Tuning a helical minibinder against the sheet face of NapD

The binder covered an open face of beta strands on the chaperone NapD from Desulfovibrionaceae. That surface was largely hydrophobic in the middle, with loops at one end and acidic side chains at the other. The binder, 91 residues long, laid its second helix across the strands, with its third helix touching one edge. All the structures and effects on binding described here were computed, and none was observed in an experiment.

Target sequence: MAIASFIIHTTRQDLAGVKASLSQRRDATILPWESPPCLVAVIERPSKELERVEREFKATPGVLSVATAYLNIEDELGGEGAK

Starting binder: SRRRARRKILKHFERQFERMVERVIRRKGGSERILRRLSRIYRRMMGIVMALIEIFMEEEEEDEEEEEEAARQIIEIIDELAEKFEREVLQ

Here is the predicted structure of the unmutated complex.
């Protein structure tokens, strides 16, 4: 399992709606930030799934962009070395 | 300036997390299960802290008062998250 955080940029008008949409996920911790209007999303998933998660965030109505801020794959190194 | 604020934020996070670890182990013990939960909390909090720092560092040259206020807001968020996650582990 990897832990990743994303910065999800939106508008002031859309922040609440994007927060509501993303808060439906059970694999995510969501923290809104008002100035600039964005959200921090922390995801715990296998690293191979993170590209799909990023696409899902980008497809969410009101999202302007998504950037990866942090990635930790230490839990995936113990068995076979990371991929 | 911003680099100094970044170091202060990270130092605060490390201290806050260390104290949380001490309190949790005192109440629940240091079993493998508890240590794994604390490690996940550390990484989740680090993910939030690093994202907030990136947002903070991307903001262009605001005056020093705005810079200090933003840093205090991040520190306050760290404290709130530590309290929340500690309650979840102790439950």
């Amino acid at each position: 399992m990897a832990i990743a955080s994303f910065i999800i940029h939106t508008t002031r008008q859309d922040l609440a709606g994007v927060k509501a949409s993303l808060s439906q996920r059970r694999d995510a911790t969501i923290l809104p930030w008002e100035s600039p209007p964005c959200l921090v999303a922390v995801i715990e998933r296998p690293s191979k799934e993170l590209e799909r998660v990023e696409r899902e965030f980008k497809a969410t109505p009101g999202v302007l962009s998504v950037a990866t801020a942090y990635l930790n794959i230490e839990d995936e190194l113990g068995g076979e070395g990371a991929k | 300036s911003r680099r100094r604020a970044r170091r202060k934020i990270l130092k605060h996070f490390e201290r806050q997390f260390e104290r949380m670890v001490e309190r949790v182990i005192r109440r629940k013990g240091g079993s493998e299960r508890i240590l794994r939960r604390l490690s996940r909390i550390y990484r989740r909090m680090m993910g939030i802290v690093m994202a907030l720092i990136e947002i903070f560092m991307e903001e262009e040259e605001e005056d020093e008062e705005e810079e200090e206020e933003a840093a205090r807001q991040i520190i306050e968020i760290i404290d709130e998250l530590a309290e929340k996650f500690e309650r979840e582990v102790l439950q």

A script chose the edits, and each mutant was compared with the parent sequence, meaning the best design up to that point. Edits always refer to binder positions.

The first mutant, p.Met46Val + p.Ala51Glu, was predicted to bind far worse. In the parent sequence, these second-helix residues had rested against the target, Met46 on Tyr70 and Ala51 on Ile7 and Val40. The mutant could not be placed reliably on NapD. A carboxylate pressed between hydrophobic side chains is costly, which may explain the result, but valine also shortened the reach at position 46 and the edits were not separated.

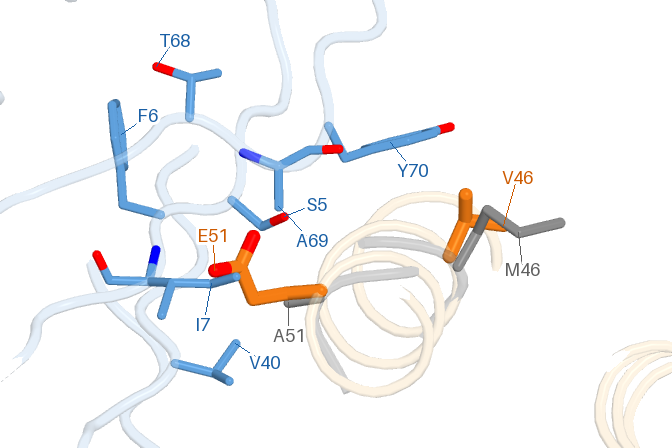
p.Met46Val + p.Ala51Glu is laid onto the earlier pose near target Ile7, Val40 and Tyr70, with old side chains gray, new ones orange and target residues blue. In every panel, a dashed line is a polar contact in that particular model; a bond that most other predictions lack is treated as absent in the text.

With p.Arg44His + p.Ile48Thr, predicted binding was greatly reduced. Both original side chains, on the second helix, had leaned on target Val42. The binder now sat differently: His44 touched Ile3, Val42 and Tyr70, and both new residues hydrogen-bonded to Ser5. Elsewhere, binder Arg40 gained a salt bridge to Asp75 and Phe56 reached Trp33 and Pro36, while Arg43 left Ile3 and Asn72 and Met46 left Tyr70. The new contacts apparently did not make up for the original fit.

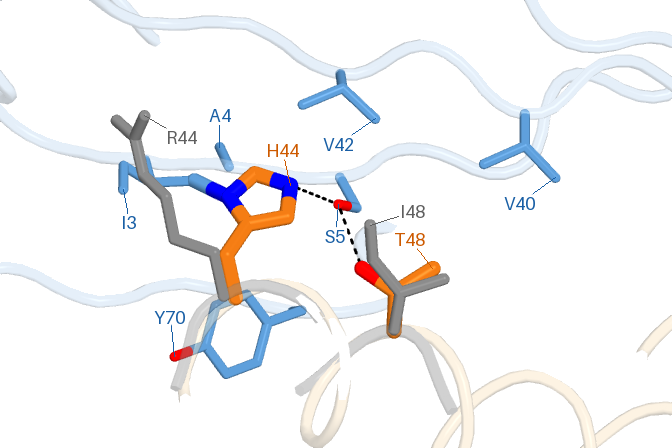
p.Arg44His + p.Ile48Thr is shown near target Ile3, Ser5, Val42 and Tyr70, with the old binder laid onto the new pose.

The mutant p.Arg40Asn + p.Gly47His ranked far lower. Binder Arg40 had formed a salt bridge with target Glu44, and the backbone of Gly47, further along the same helix, had hydrogen-bonded to Ser5. No dependable binding mode emerged. Asparagine gave up the charge, while histidine put a ring where the helix came close to the sheet, so either edit could have done harm.

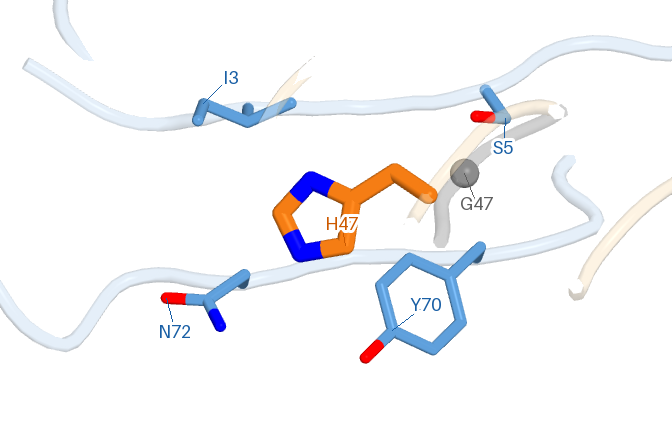
p.Gly47His is shown with target Ile3, Ser5, Tyr70 and Asn72.

By the model, p.Ala51Val + p.Ile74Leu was much less likely to bind. Ala51 had fitted against target Ile7 and Val40, whereas Ile74, on the binder's third helix, had only grazed Trp33. Although both edits kept the hydrophobic character, the position of the binder became uncertain. Valine is wider than alanine and branches next to the backbone, so crowding at 51 seemed the likelier cause, though that remained an inference.

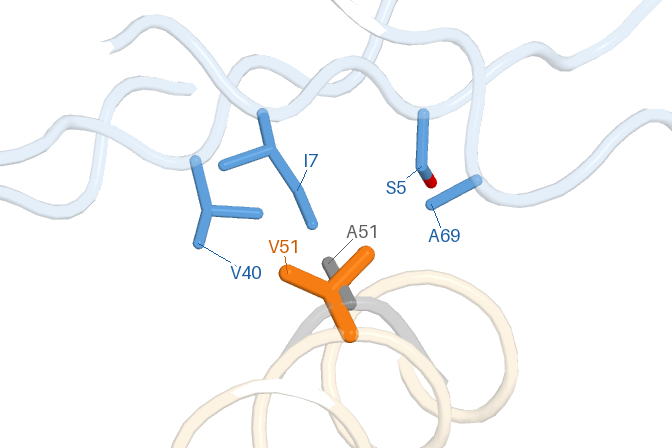
p.Ala51Val is shown among target Ser5, Ile7, Val40 and Ala69.

Predicted binding fell sharply for p.Arg40Gln + p.Gly47Arg. The parent sequence's salt bridge to target Glu44 and backbone hydrogen bond to Ser5 were again at stake, and again no convincing complex formed. Glutamine is neutral, and arginine, however flexible, needs room that glycine does not. The two effects could not be told apart here.

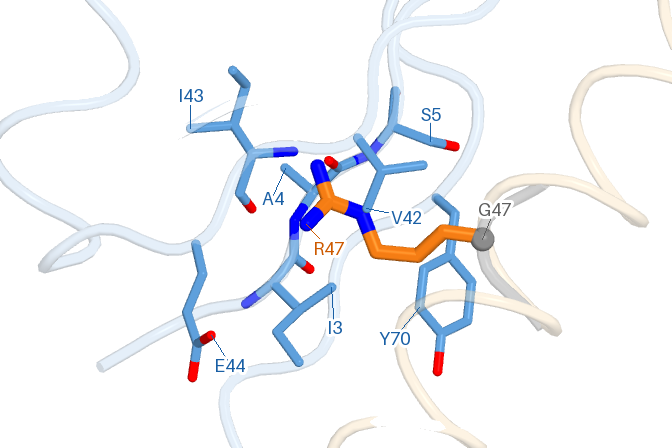
p.Gly47Arg is laid onto the earlier pose near target Ile3, Ser5, Val42, Glu44 and Tyr70.

The single edit p.Glu54Trp was predicted to bind worse. Glu54, toward the end of the second helix, had lain against target Ile7. Tryptophan kept that contact and extended it to Ala67 and Ala69, so the contacts alone did not explain the decline. Perhaps this spot suited a flexible polar side chain more than a rigid ring.

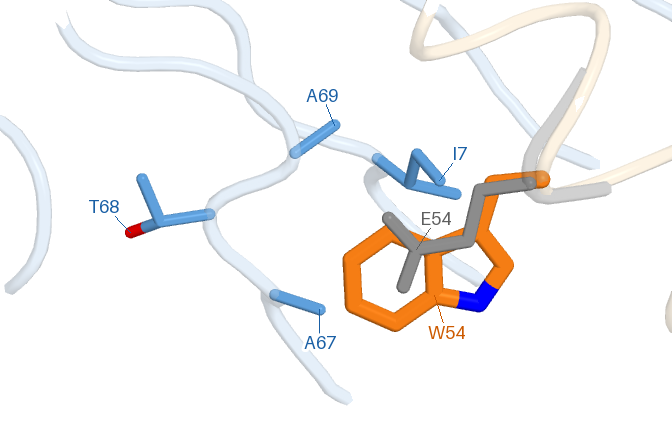
p.Glu54Trp is shown beside target Ile7, Ala67, Thr68 and Ala69.

On its own, p.Gly47Tyr ranked far below the parent sequence. Where glycine had brought the backbone within hydrogen-bonding distance of target Ser5, tyrosine left the binder without a trustworthy placement. This mutant isolated position 47. Together with the histidine and arginine mutants, it suggested that a large side chain there held the helix off the sheet, whatever its chemistry.

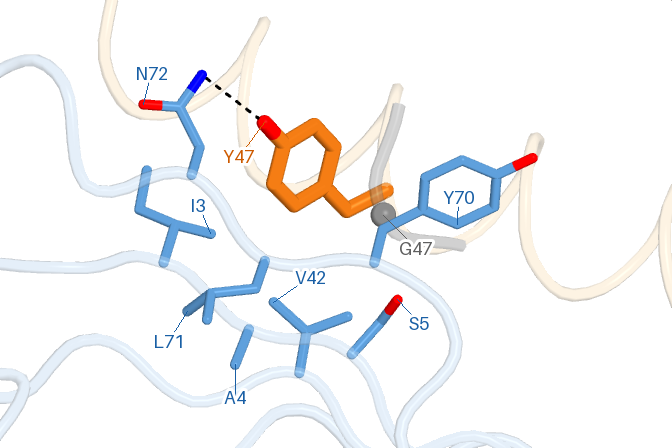
p.Gly47Tyr is shown near target Ile3, Ser5, Val42, Tyr70 and Asn72.

For p.Arg40Lys + p.Arg43Asn, predicted binding was essentially unchanged, and the parent sequence was retained. Lys40 preserved the salt bridge to target Glu44 and also lay against it. Asn43, a turn along the helix, kept arginine's contacts with Ile3 and Asn72 but exchanged the Asp75 salt bridge for hydrogen bonds to Tyr70 and Asn72. Binder Phe56 picked up Trp33, while Glu59 lost Pro36 and Ile77 lost Leu31. The gains and losses seem to have balanced.

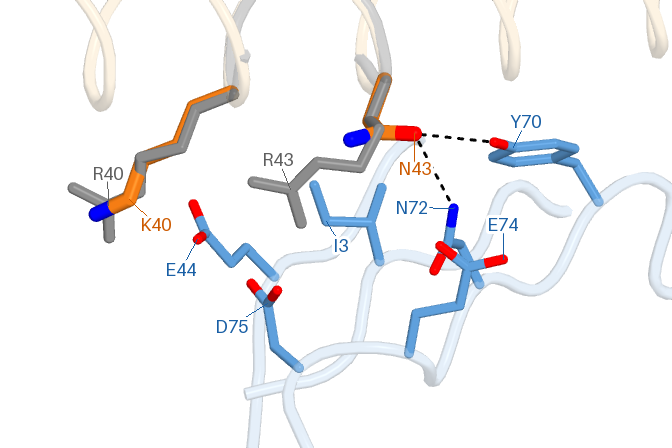
p.Arg40Lys + p.Arg43Asn is shown with target Ile3, Glu44, Tyr70, Asn72 and Asp75.

The mutant p.Arg33Glu + p.Glu54Arg was predicted to bind better and became the parent sequence. Position 33, on the binder's second helix, had no persistent contact with NapD before or after. Arg54 still lay against target Ile7 and added a hydrogen bond to the backbone of Thr68. Arginine suits such a site, since its carbon chain can cover a hydrophobic neighbor while its tip donates to a carbonyl. That was a plausible source of the gain, although an indirect contribution from Glu33 could not be excluded.

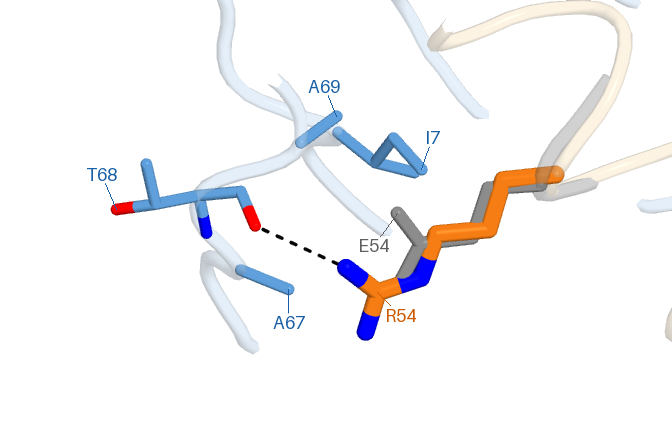
p.Glu54Arg is shown beside target Ile7, Ala67, Thr68 and Ala69.

Next, p.Ala51Ile + p.Ile74Val ranked much lower. In the current parent sequence, Ala51 met target Ile7 and Val40, and Ile74 rested on Trp33. The mutant found no settled position on the target. As with valine, a branched side chain at 51 probably did not fit, but the accompanying edit also trimmed the side chain facing Trp33.

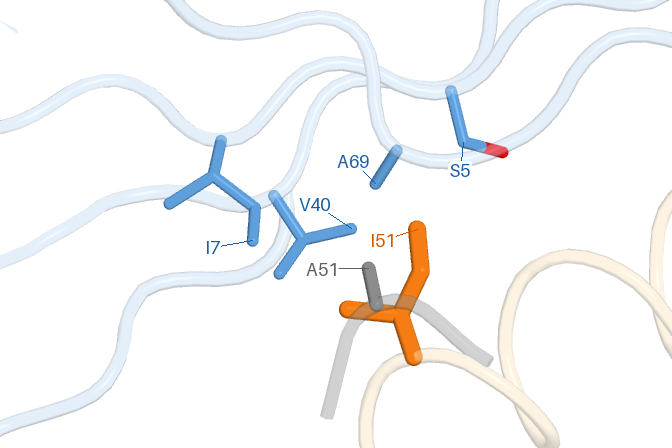
p.Ala51Ile is shown among target Ser5, Ile7, Val40 and Ala69.

Predicted binding was improved by p.Phe85Tyr, which was carried forward. Neither ring at this third-helix position made lasting contact with NapD. The change at the interface appeared elsewhere, as binder Arg44 gained a salt bridge to target Glu44. The added hydroxyl may have adjusted how the helices sat together, but the contacts did not reveal a mechanism.

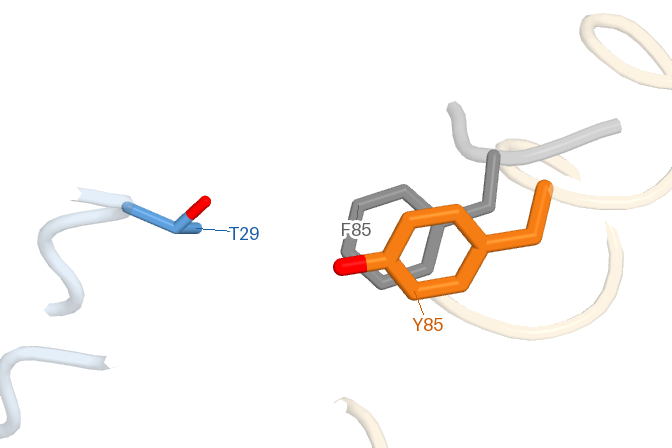
p.Phe85Tyr is shown with target Thr29.

The model made p.Ala51Phe + p.Arg54Leu far less likely to bind, and it gave no credible arrangement of the two proteins. Phenylalanine put a large ring where alanine had met target Ile7 and Val40, and leucine could not supply arginine's hydrogen bond to the Thr68 backbone. Every replacement for Ala51 had now coincided with an unreliable complex. That pointed to a tight space, although each had come with a second edit.

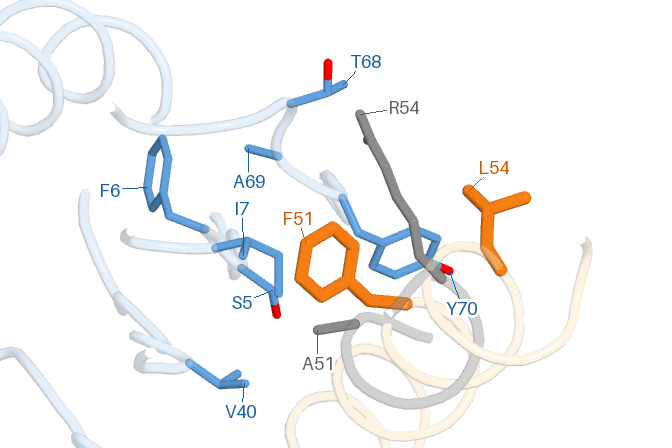
p.Ala51Phe + p.Arg54Leu is shown near target Ile7, Val40, Thr68 and Ala69.

With p.Arg44Trp, the binder was predicted to bind much worse. Arg44 had touched target Ile3 and Val42, hydrogen-bonded to Thr29 and paired with Glu44. Tryptophan kept the hydrogen bond and spread across Ile3, Thr29, Val42, Ile43 and Glu44, but the salt bridge disappeared, and binder Ala51 lost touch with Ile7. As histidine had hinted, a ring seemed a poor substitute for a long, flexible cation here, even when it covered more surface.

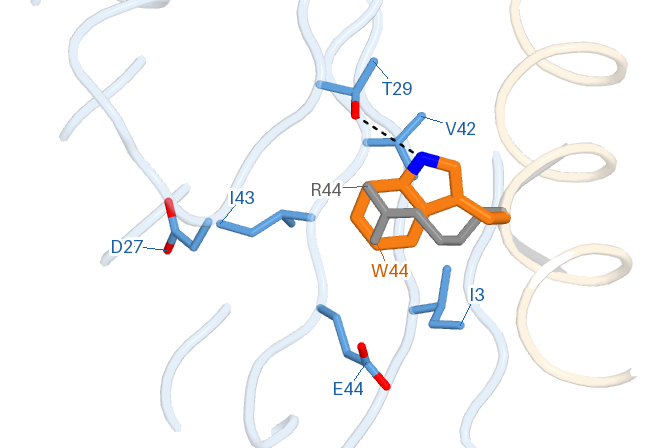
p.Arg44Trp is shown with target Ile3, Thr29, Val42, Ile43 and Glu44.

The pair p.Arg43Lys + p.Met46Lys ranked higher, and both edits joined the parent sequence. Lys43 reproduced arginine's contacts with target Ile3 and Asn72 and its salt bridge to Asp75, while Lys46 lay against Tyr70 as methionine had. The unchanged partners left the gain unexplained. Lysine can rest its carbon chain on an aromatic ring, and extra positive charge near the target's acidic end may have helped, but neither edit was tested alone.

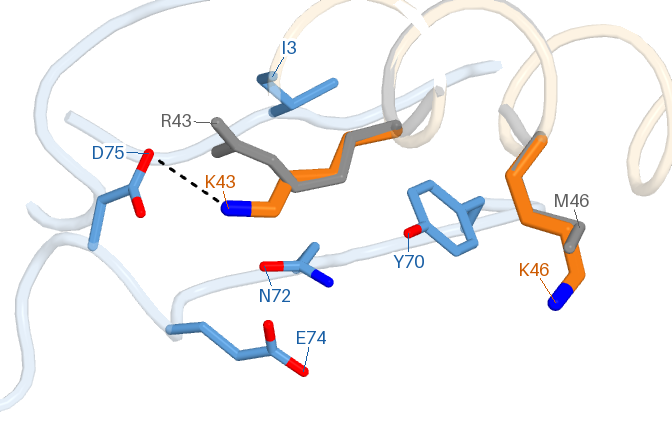
p.Arg43Lys + p.Met46Lys is shown near target Ile3, Tyr70, Asn72, Glu74 and Asp75.

For p.Lys43Tyr + p.Lys46Val, predicted binding was strongly reduced. Tyr43 kept target Asn72 but lost Ile3 and the Asp75 salt bridge, while Val46 still touched Tyr70. Binder Arg40 also stopped lying against Glu44, and Arg44 lost its hydrogen bond to Thr29. Since the Asn43 mutant had managed without the Asp75 bridge, the likelier explanation was a wider loosening of this end, with no new hydrogen bonds to compensate.

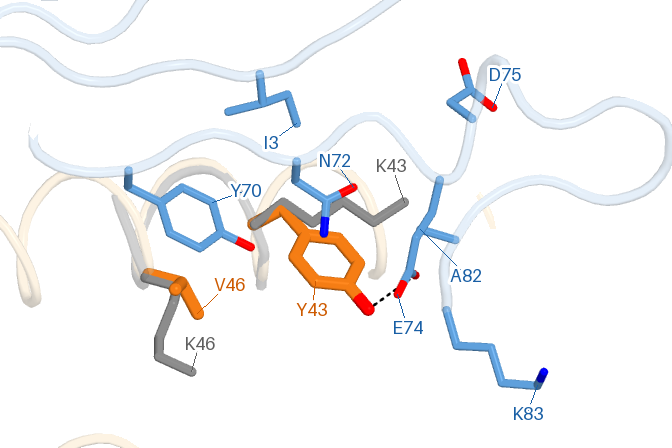
p.Lys43Tyr + p.Lys46Val is shown near target Ile3, Tyr70, Asn72, Glu74 and Asp75.

The edit p.Glu59Gln ranked about level with the parent sequence and was not kept. Glu59, in the loop after the second helix, had only brushed target Ser35 and Pro36. Glutamine settled against Pro36 and hydrogen-bonded to the Ser35 backbone. Such a bond at an exposed edge competes with water, which may be why it made little difference.

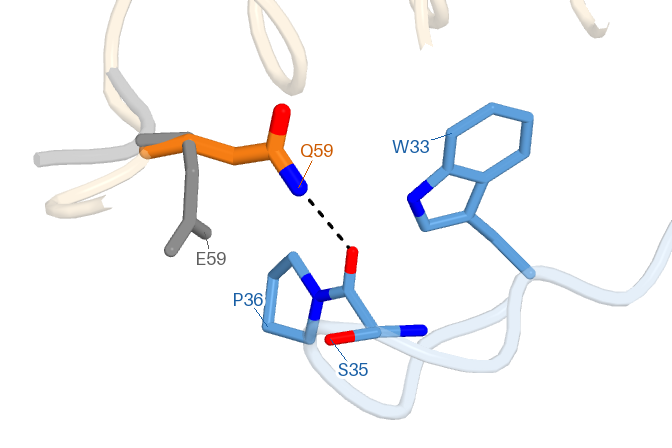
p.Glu59Gln is shown beside target Trp33, Ser35 and Pro36.

The best design overall carried p.Arg33Glu + p.Arg43Lys + p.Met46Lys + p.Glu54Arg + p.Phe85Tyr. It was predicted to bind far better than the starting binder, with a confidently modelled interface.

Final binder: SRRRARRKILKHFERQFERMVERVIRRKGGSEEILRRLSRIYKRMKGIVMALIRIFMEEEEEDEEEEEEAARQIIEIIDELAEKYEREVLQ

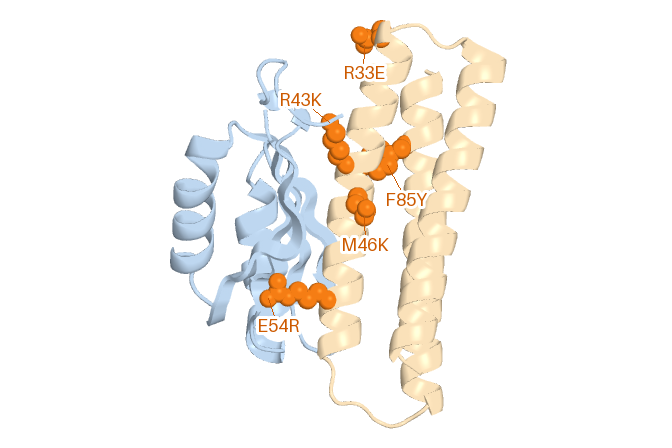
The whole final complex is shown with the target pale blue, the binder pale orange and the side chains that differ from the start as orange spheres.

The predictions favored a helix lying close to the sheet, with glycine at binder position 47 against target Ser5 and alanine at 51 against Ile7 and Val40. Hydrophobic residues surrounded them: Ile48 on target Val42, Met50 on Tyr70, Leu52 and Ile77 on Leu31 and Trp33, Ile74 on Trp33, and Ile55 on Ile7, Trp33, Pro36 and Cys38. Most of these were never varied individually.

Around that center, the predictions favored long, positively charged side chains: Arg40 and Arg44 toward target Glu44, Lys43 toward Asp75, Lys46 along Tyr70, and Arg54 reaching the Thr68 backbone. Lysine at 40 with asparagine at 43 was tolerated, and tyrosine at 85 helped from outside the interface. The changes to avoid, by the model, were bulk at 47, tryptophan at 44 or 54, and probably anything larger than alanine at 51 or the loss of both lysines at 43 and 46.